Mutating a nanobody against a NifU N-terminal domain protein

The target was a NifU N-terminal domain-containing protein from Pseudomonadota, a family associated with iron-sulfur cluster assembly. The site spanned helices, strands and loops, with exposed aromatic side chains flanked by charged ones.

Target sequence: MFSMGYSLEVQQRFHSPQRVGEFAAGTPGLVTGEAEDRTLNVWVRVQVQVVGTVIRSVRYRVFGCPHMLAAAGWVAEALQGRESHTMRELDVHEMREILDAPVEKLGKLLVLEDALQACWQAHFVSAQAQKGS

Starting nanobody: QVQLVESGGGLVQPGGSLRLSCAASGSGYFFAALGWYRQAPGEQRESVASMDEDGYTYYADSVKGRFTISRDNAKNTVALQMNSLKPEDTAVYYCHALAYRGLDQFHYWGQGTQVTVSS

A model of the two together, with the target as the first chain:
């Protein structure tokens, strides 16, 4: 089957989003990244549970268009079970490639990348504090 | 509560035209995307056309150049102008909304309206 509307990746994730939500307060190993752009009408929050150096589980919430919901869902899936440094390595190029997203959505995808970078910074700071103690 | 009310379906000869309309209502909801999907008997539901709040539009390849989506964001209505209709366009057409109340996201579907293209 062929569709020129939303790509298959966007359609699947838009209609059946997985991992939407948040972790309970006090969840061990949790880092949170949040970003928004009011001009683009986008807000994203990503929560990552890290155990050791491995991403155990990911939850997210998005206010935005179908591409943003699909992008966040893909990111959450892609991070599951990966090394924590993957948080800094997923970028807008990968998101656009996987989703076949139009260039007009680049600015919105950068907001998601910013949320991931915030997750990484929070994790990095936490990991450095543990080493120095 | 969100309601999606569809209209405009019917029977038409090949080459004819139909216009579908959908009114979305729901106090306190923001409609981030409104669009149309269709499902023929024995087939999976497929995307036909969609428009998000930025005005970005999507069309399935099979309908490009023949169908035009339009949206009135102030009234939360979406319409699908269907021209040069073919028998393979026969399906139940569903209005779909991506909506938010606060930060909570929801997917809403209309009850469907039958479009039949037959000579």
């Amino acid at each position: 089957m062929f569709s020129m509307g939303y790509s298959l990746e966007v359609q699947q994730r838009f209609h059946s989003p997985q991992r939407v939500g948040e972790f309970a307060a006090g969840t061990p190993g949790l880092v949170t990244g949040e970003a928004e752009d009011r001009t683009l009408n986008v807000w994203v929050r990503v929560q990552v549970q890290v155990v050791g150096t491995v991403i155990r589980s990911v939850r997210y919430r998005v206010f935005g268009c179908p591409h943003m919901l699909a992008a966040a869902g893909w990111v959450a899936e892609a991070l599951q079970g990966r090394e924590s440094h993957t948080m800094r390595e997923l970028d807008v190029h990968e998101m656009r490639e996987i989703l076949d997203a139009p260039v007009e959505k680049l600015g919105k995808l950068l907001v998601l990348e910013d949320a991931l970078q915030a997750c990484w910074q929070a994790h990095f700071v936490s990991a450095q504090a543990q080493k120095g103690s | 509560q969100v309601q999606l009310v569809e209209s405009g379906g019917g029977l038409v000869q090949p080459g004819g035209s139909l216009r579908l309309s959908c009114a979305a209502s729901g106090s306190g909801y923001f409609f981030a995307a409104l669009g149309w999907y269709r499902q023929a008997p024995g087939e999976q539901r497929e995307s036909v056309a969609s428009m998000d709040e930025d005005g970005y539009t999507y069309y399935a390849d099979s309908v490009k150049g023949r169908f035009t989506i339009s949206r009135d964001n102030a009234k939360n209505t979406v319409a699908l102008q269907m021209n040069s209709l073919k028998p393979e366009d026969t399906a139940v057409y569903y209005c779909h909304a991506l909506a938010y109340r606060g930060l909570d996201q929801f997917h809403y579907w209309g009850q469907g309206t039958q479009v039949t293209v037959s000579s």

All structures and binding changes here were computed, not measured. Numbering is sequential along each chain rather than by an antibody scheme. Each mutant carried one nanobody mutation and was compared with the reference, the best design up to that point.

1. Y100R replaced a CDR3 tyrosine that lay against target F63 and G64 and hydrogen bonded to the G64 backbone. Predicted affinity was far lower. The mutant could not be placed reliably, but a flexible, charged chain probably substituted poorly for a ring here.

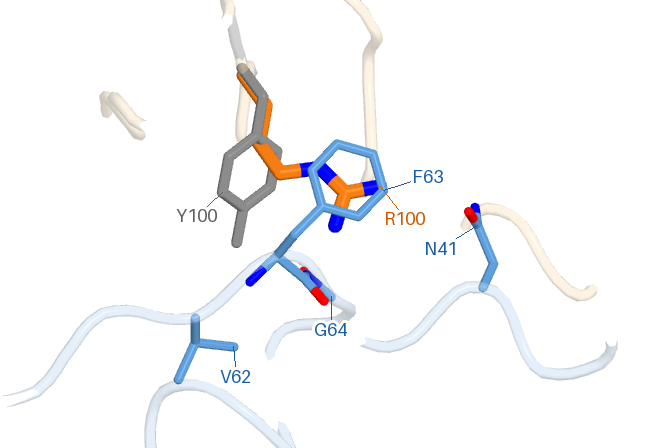
Y100R overlaid on the reference pose near target F63 and G64, with the old side chain gray, the new one orange and target residues blue. The close-ups each come from a single predicted structure, whose polar contacts are dashed; the text counts only contacts that most of the models share.

2. Y59T changed a CDR2 tyrosine that only grazed target M4. Predicted affinity was essentially unchanged. Threonine made no consistent contact, and there was apparently little to lose at this stage.

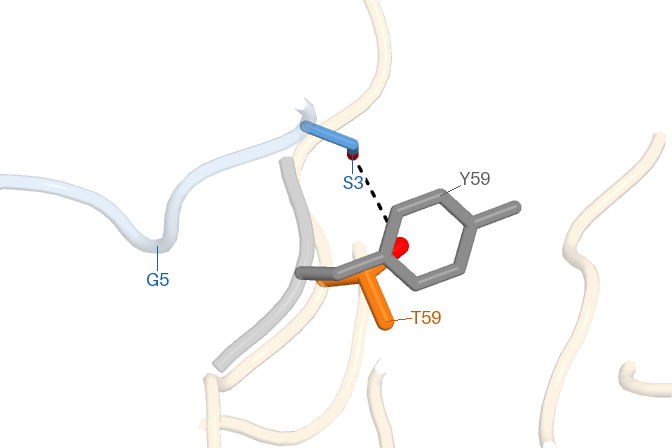
Y59T beside target S3 and G5.

3. D52L removed a CDR2 salt bridge to target K105. By the model, the mutant was about as likely to bind. Leucine packed against target C65 and P66, and nanobody H107 reached target H15, so hydrophobic contact may have offset the lost charge pair. The reference kept D52.

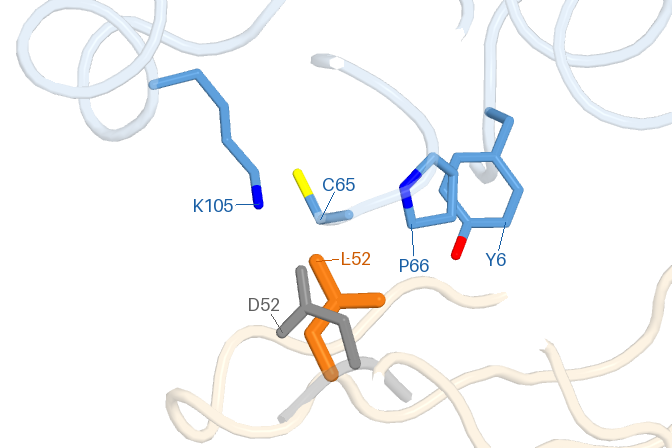
D52L with target Y6, C65, P66 and K105.

4. D52A cut the same K105-binding aspartate back to a methyl group. Predicted affinity decreased sharply. No dependable pose emerged; alanine presumably supplied neither aspartate's charge nor leucine's packing.

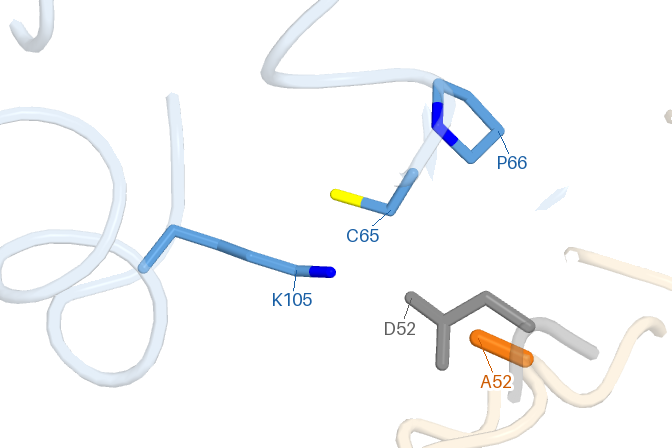
D52A near target C65, P66 and K105.

5. Y100V put a small, branched residue in place of the ring on target F63 and G64. Predicted affinity was lower. The pose was uncertain, though valine, like arginine, lacks the aromatic face that seemed to suit this patch.

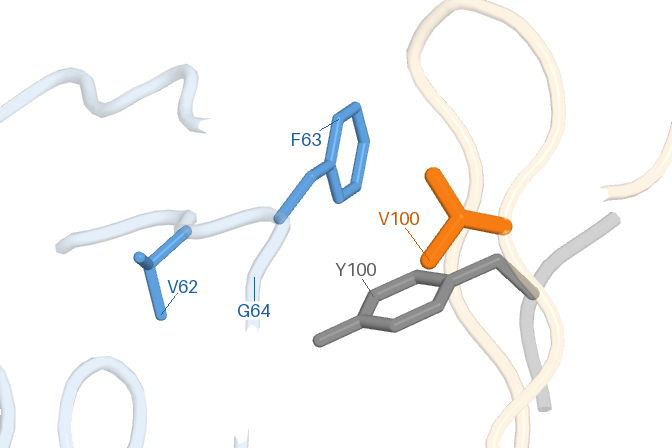
Y100V with target V62, F63 and G64.

6. L103R changed a CDR3 leucine resting on target W43. Predicted affinity increased, and this mutant became the reference. Arginine kept the W43 contact and formed salt bridges with target E34 and E36, while its backbone hydrogen bonded to target R61. Its long chain likely covered the tryptophan while delivering a positive charge to the acids nearby.

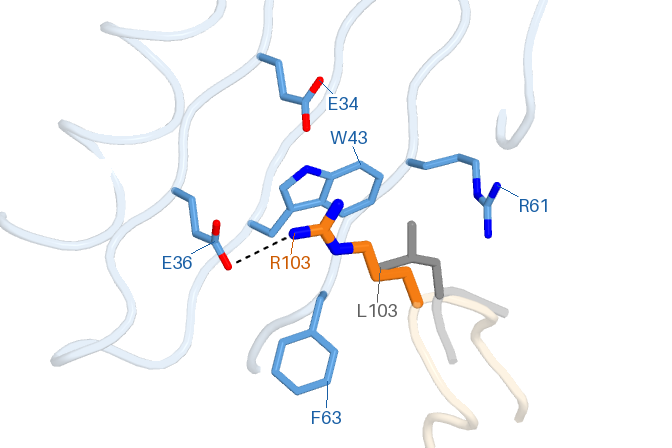
L103R among target E34, E36, W43 and R61.

7. D104N neutralized the CDR3 aspartate paired with target R61. Predicted affinity stayed about level. Asparagine had no lasting contact, and CDR2 traded contacts with target Y6 and H67 for others with M4 and Q11. The salt bridge appeared dispensable, but the reference retained it.

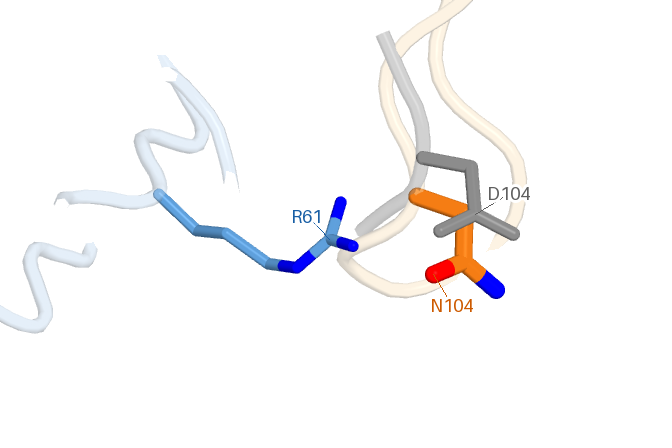
D104N opposite target R61.

8. F30R replaced the CDR1 phenylalanine lying against target N41 and F63. The model rated this mutant much less likely to bind. Arginine touched both residues and hydrogen bonded to the N41 backbone, but nanobody E53 lost its salt bridge to target K108. The new bond probably could not repay the loss of ring packing.

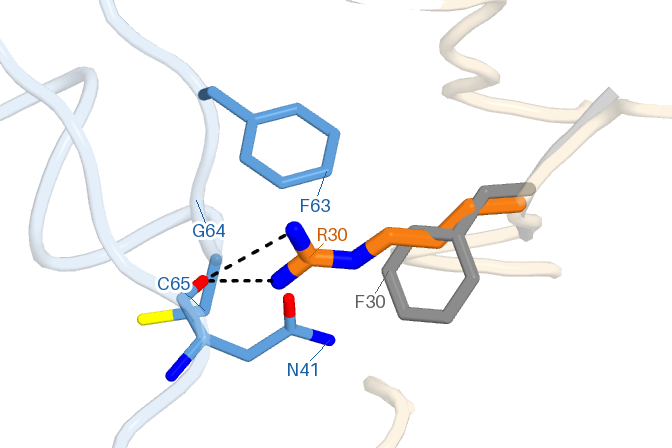
F30R near target N41 and F63.

9. Y58W enlarged a CDR2 tyrosine that touched target G5, Y6 and H67 and hydrogen bonded to H67. Predicted affinity hardly moved, so tyrosine stayed. Tryptophan packed on target Y6 and Q11, while nanobody S50 and Y59 lost hydrogen bonds to target Y6 and G5, respectively. Gains and losses may have cancelled.

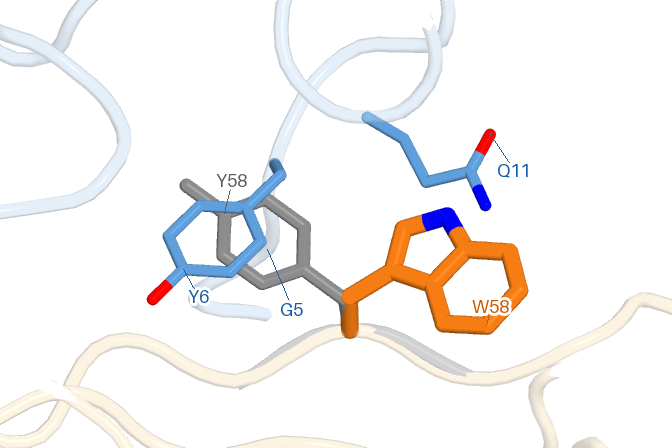
Y58W with target G5, Y6 and Q11, the reference nanobody overlaid on the new pose.

10. L98I moved the branch point of a CDR3 leucine touching target F14, C65 and P66. Predicted affinity decreased. Isoleucine reached only F14, and CDR2 lost contacts with target Y6 and H67. Branching next to the backbone likely left this hydrophobic recess underfilled.

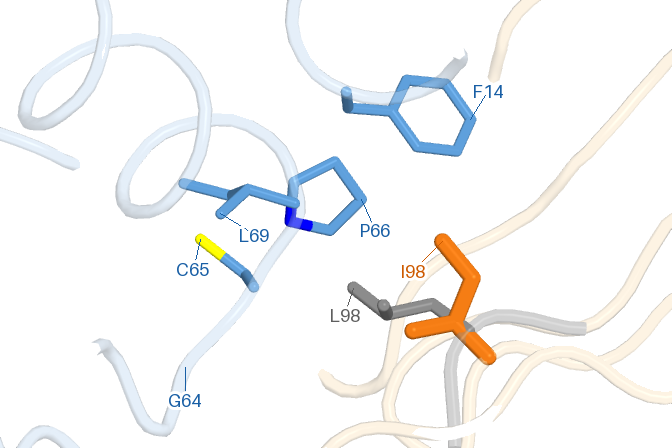
L98I near target F14, C65 and P66.

11. F30I swapped the ring on target N41 and F63 for an aliphatic side chain. The mutant was less likely to bind, by the model. Isoleucine kept only F63, and CDR2 contacts rearranged around target Y6. Hydrophobicity alone did not seem sufficient.

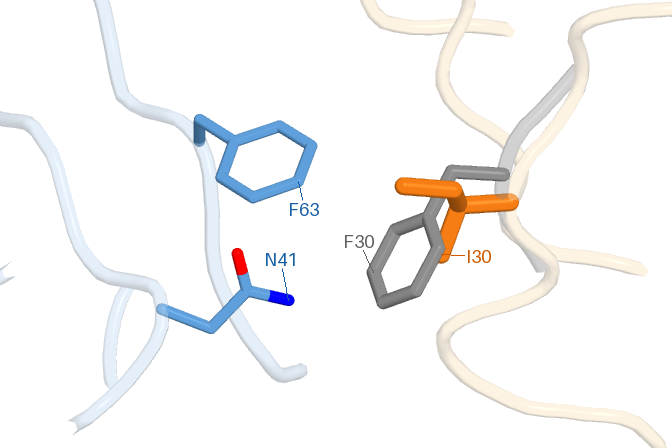
F30I beside target N41 and F63.

12. D52F put a ring where aspartate had paired with target K105. Predicted affinity was much lower, and no trustworthy pose was found. Since leucine was tolerated and alanine was not, the position may need a medium-sized side chain.

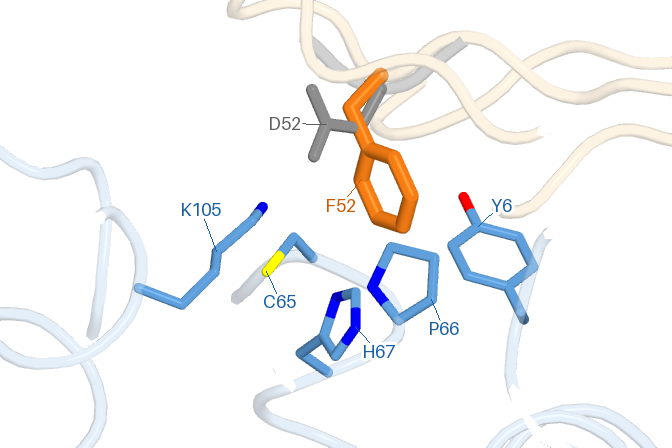
D52F overlaid on the reference pose among target Y6, C65, P66, H67 and K105.

13. F30V shrank the phenylalanine contacting target N41 and F63. The result was lower predicted affinity. Valine touched only F63, and the backbone hydrogen bond between nanobody Y59 and target G5 disappeared. As with isoleucine, the missing flat surface was a plausible cause.

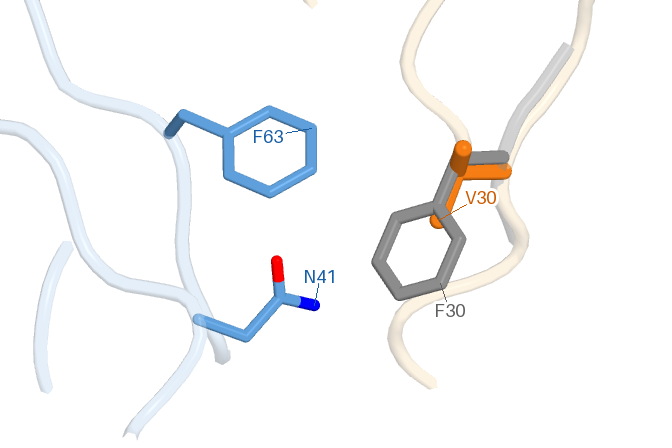
F30V with target N41 and F63.

14. L98Y introduced a hydroxyl-bearing ring for the leucine on target F14, C65 and P66. Predicted affinity decreased steeply. Tyrosine touched F14, P66 and L69, while nanobody Y59 lost its bond to target G5 and nanobody R103 its bridge to target E34. A polar group may have been costly in these nonpolar surroundings.

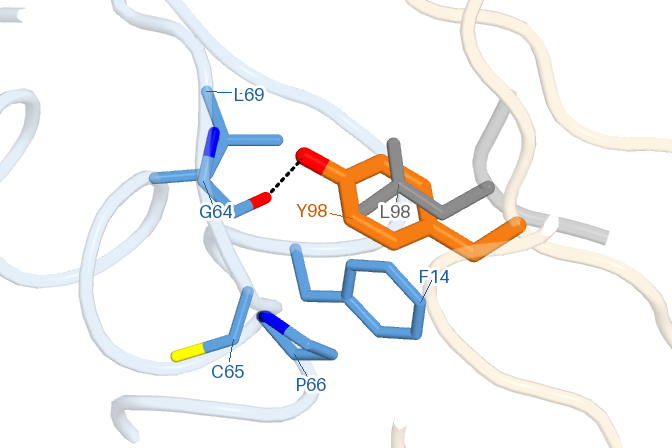
L98Y among target F14, P66 and L69.

15. L98F exchanged that leucine, on target F14, C65 and P66, for a plain ring. Predicted affinity was higher, making this the new reference. Phenylalanine touched F14, P66 and L69, and nanobody H96 and H107 gained target H15, although the bridge to target E34 was among several contacts lost. The ring likely filled the recess better. Tyrosine had reached the same three residues, which pointed to its hydroxyl as the liability.

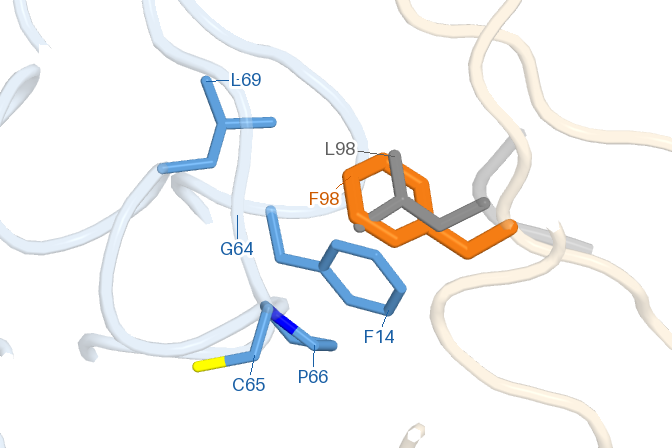
L98F among target F14, P66 and L69.

16. F30H substituted a smaller, polar ring for the phenylalanine, which now touched only target F63. Predicted affinity was far lower. Histidine kept F63, and both it and nanobody E53 hydrogen bonded to target N41, while CDR2 lost target S3 and M4. As with arginine, polarity seemed unwelcome despite the added bonds.

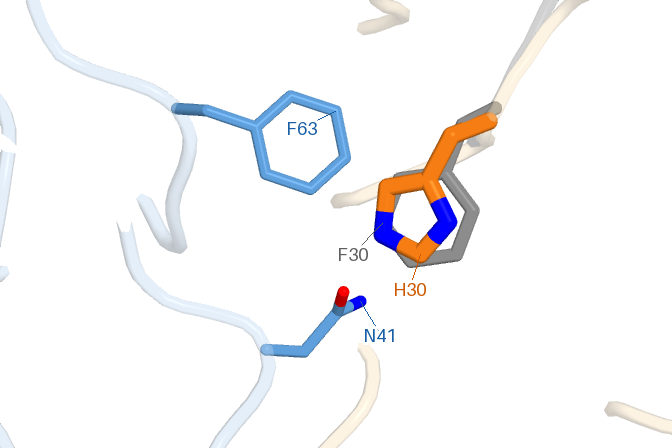
F30H near target N41 and F63.

17. R103W replaced the arginine that bridged to target E36 and lay on W43. By the model, binding became less likely. Tryptophan kept W43 but could not form the salt bridge. Leucine had the same limitation, suggesting that charge was arginine's advantage.

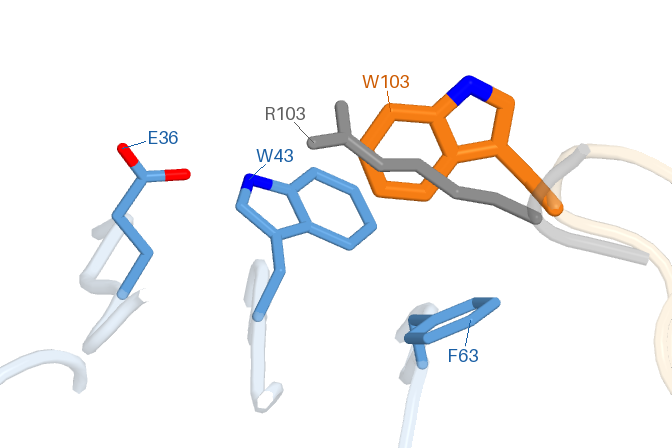
R103W with target E36, W43 and F63.

18. Y59H changed the CDR2 tyrosine, which in this reference packed on target S3. Predicted affinity decreased. Histidine held no stable contact, and nanobody Y56 and Y58 shifted partners. Position 59 may have mattered more than when threonine was tried, but the contacts did not settle this.

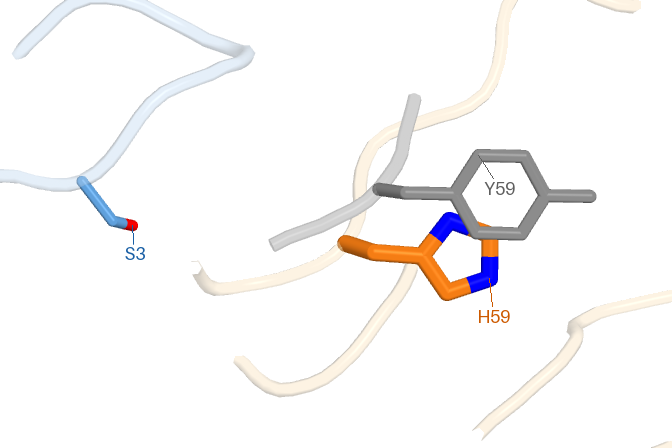
Y59H beside target S3.

The best design overall was mutant 15, carrying L103R and L98F. Its predicted affinity was far higher than the starting nanobody's, and its interface was modelled with moderate confidence.

Final nanobody: QVQLVESGGGLVQPGGSLRLSCAASGSGYFFAALGWYRQAPGEQRESVASMDEDGYTYYADSVKGRFTISRDNAKNTVALQMNSLKPEDTAVYYCHAFAYRGRDQFHYWGQGTQVTVSS

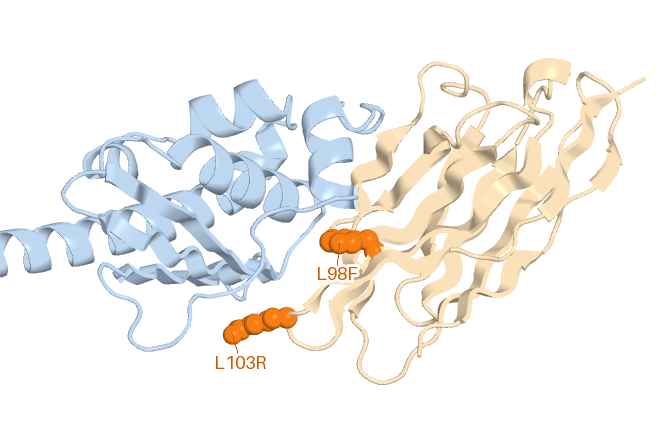
The final complex, with the target pale blue, the nanobody pale orange and the mutated side chains as orange spheres.

For this target, the predictions favored an aromatic core: nanobody F98 against target F14, P66 and L69, nanobody F30 on target F63, and nanobody Y100 on target F63 and G64. Beside that core, they favored arginine at nanobody position 103, covering target W43 and pairing with E36. Nanobody position 52 suited a medium-sized residue, either aspartate for target K105 or leucine for target C65 and P66. Nanobody position 58 accepted tyrosine or tryptophan, and 104 did not need its charge.

The model disfavored polar or aliphatic replacements at nanobody position 30, tyrosine or isoleucine at 98, arginine or valine at 100, alanine or phenylalanine at 52, histidine at 59, and giving up the positive charge at 103.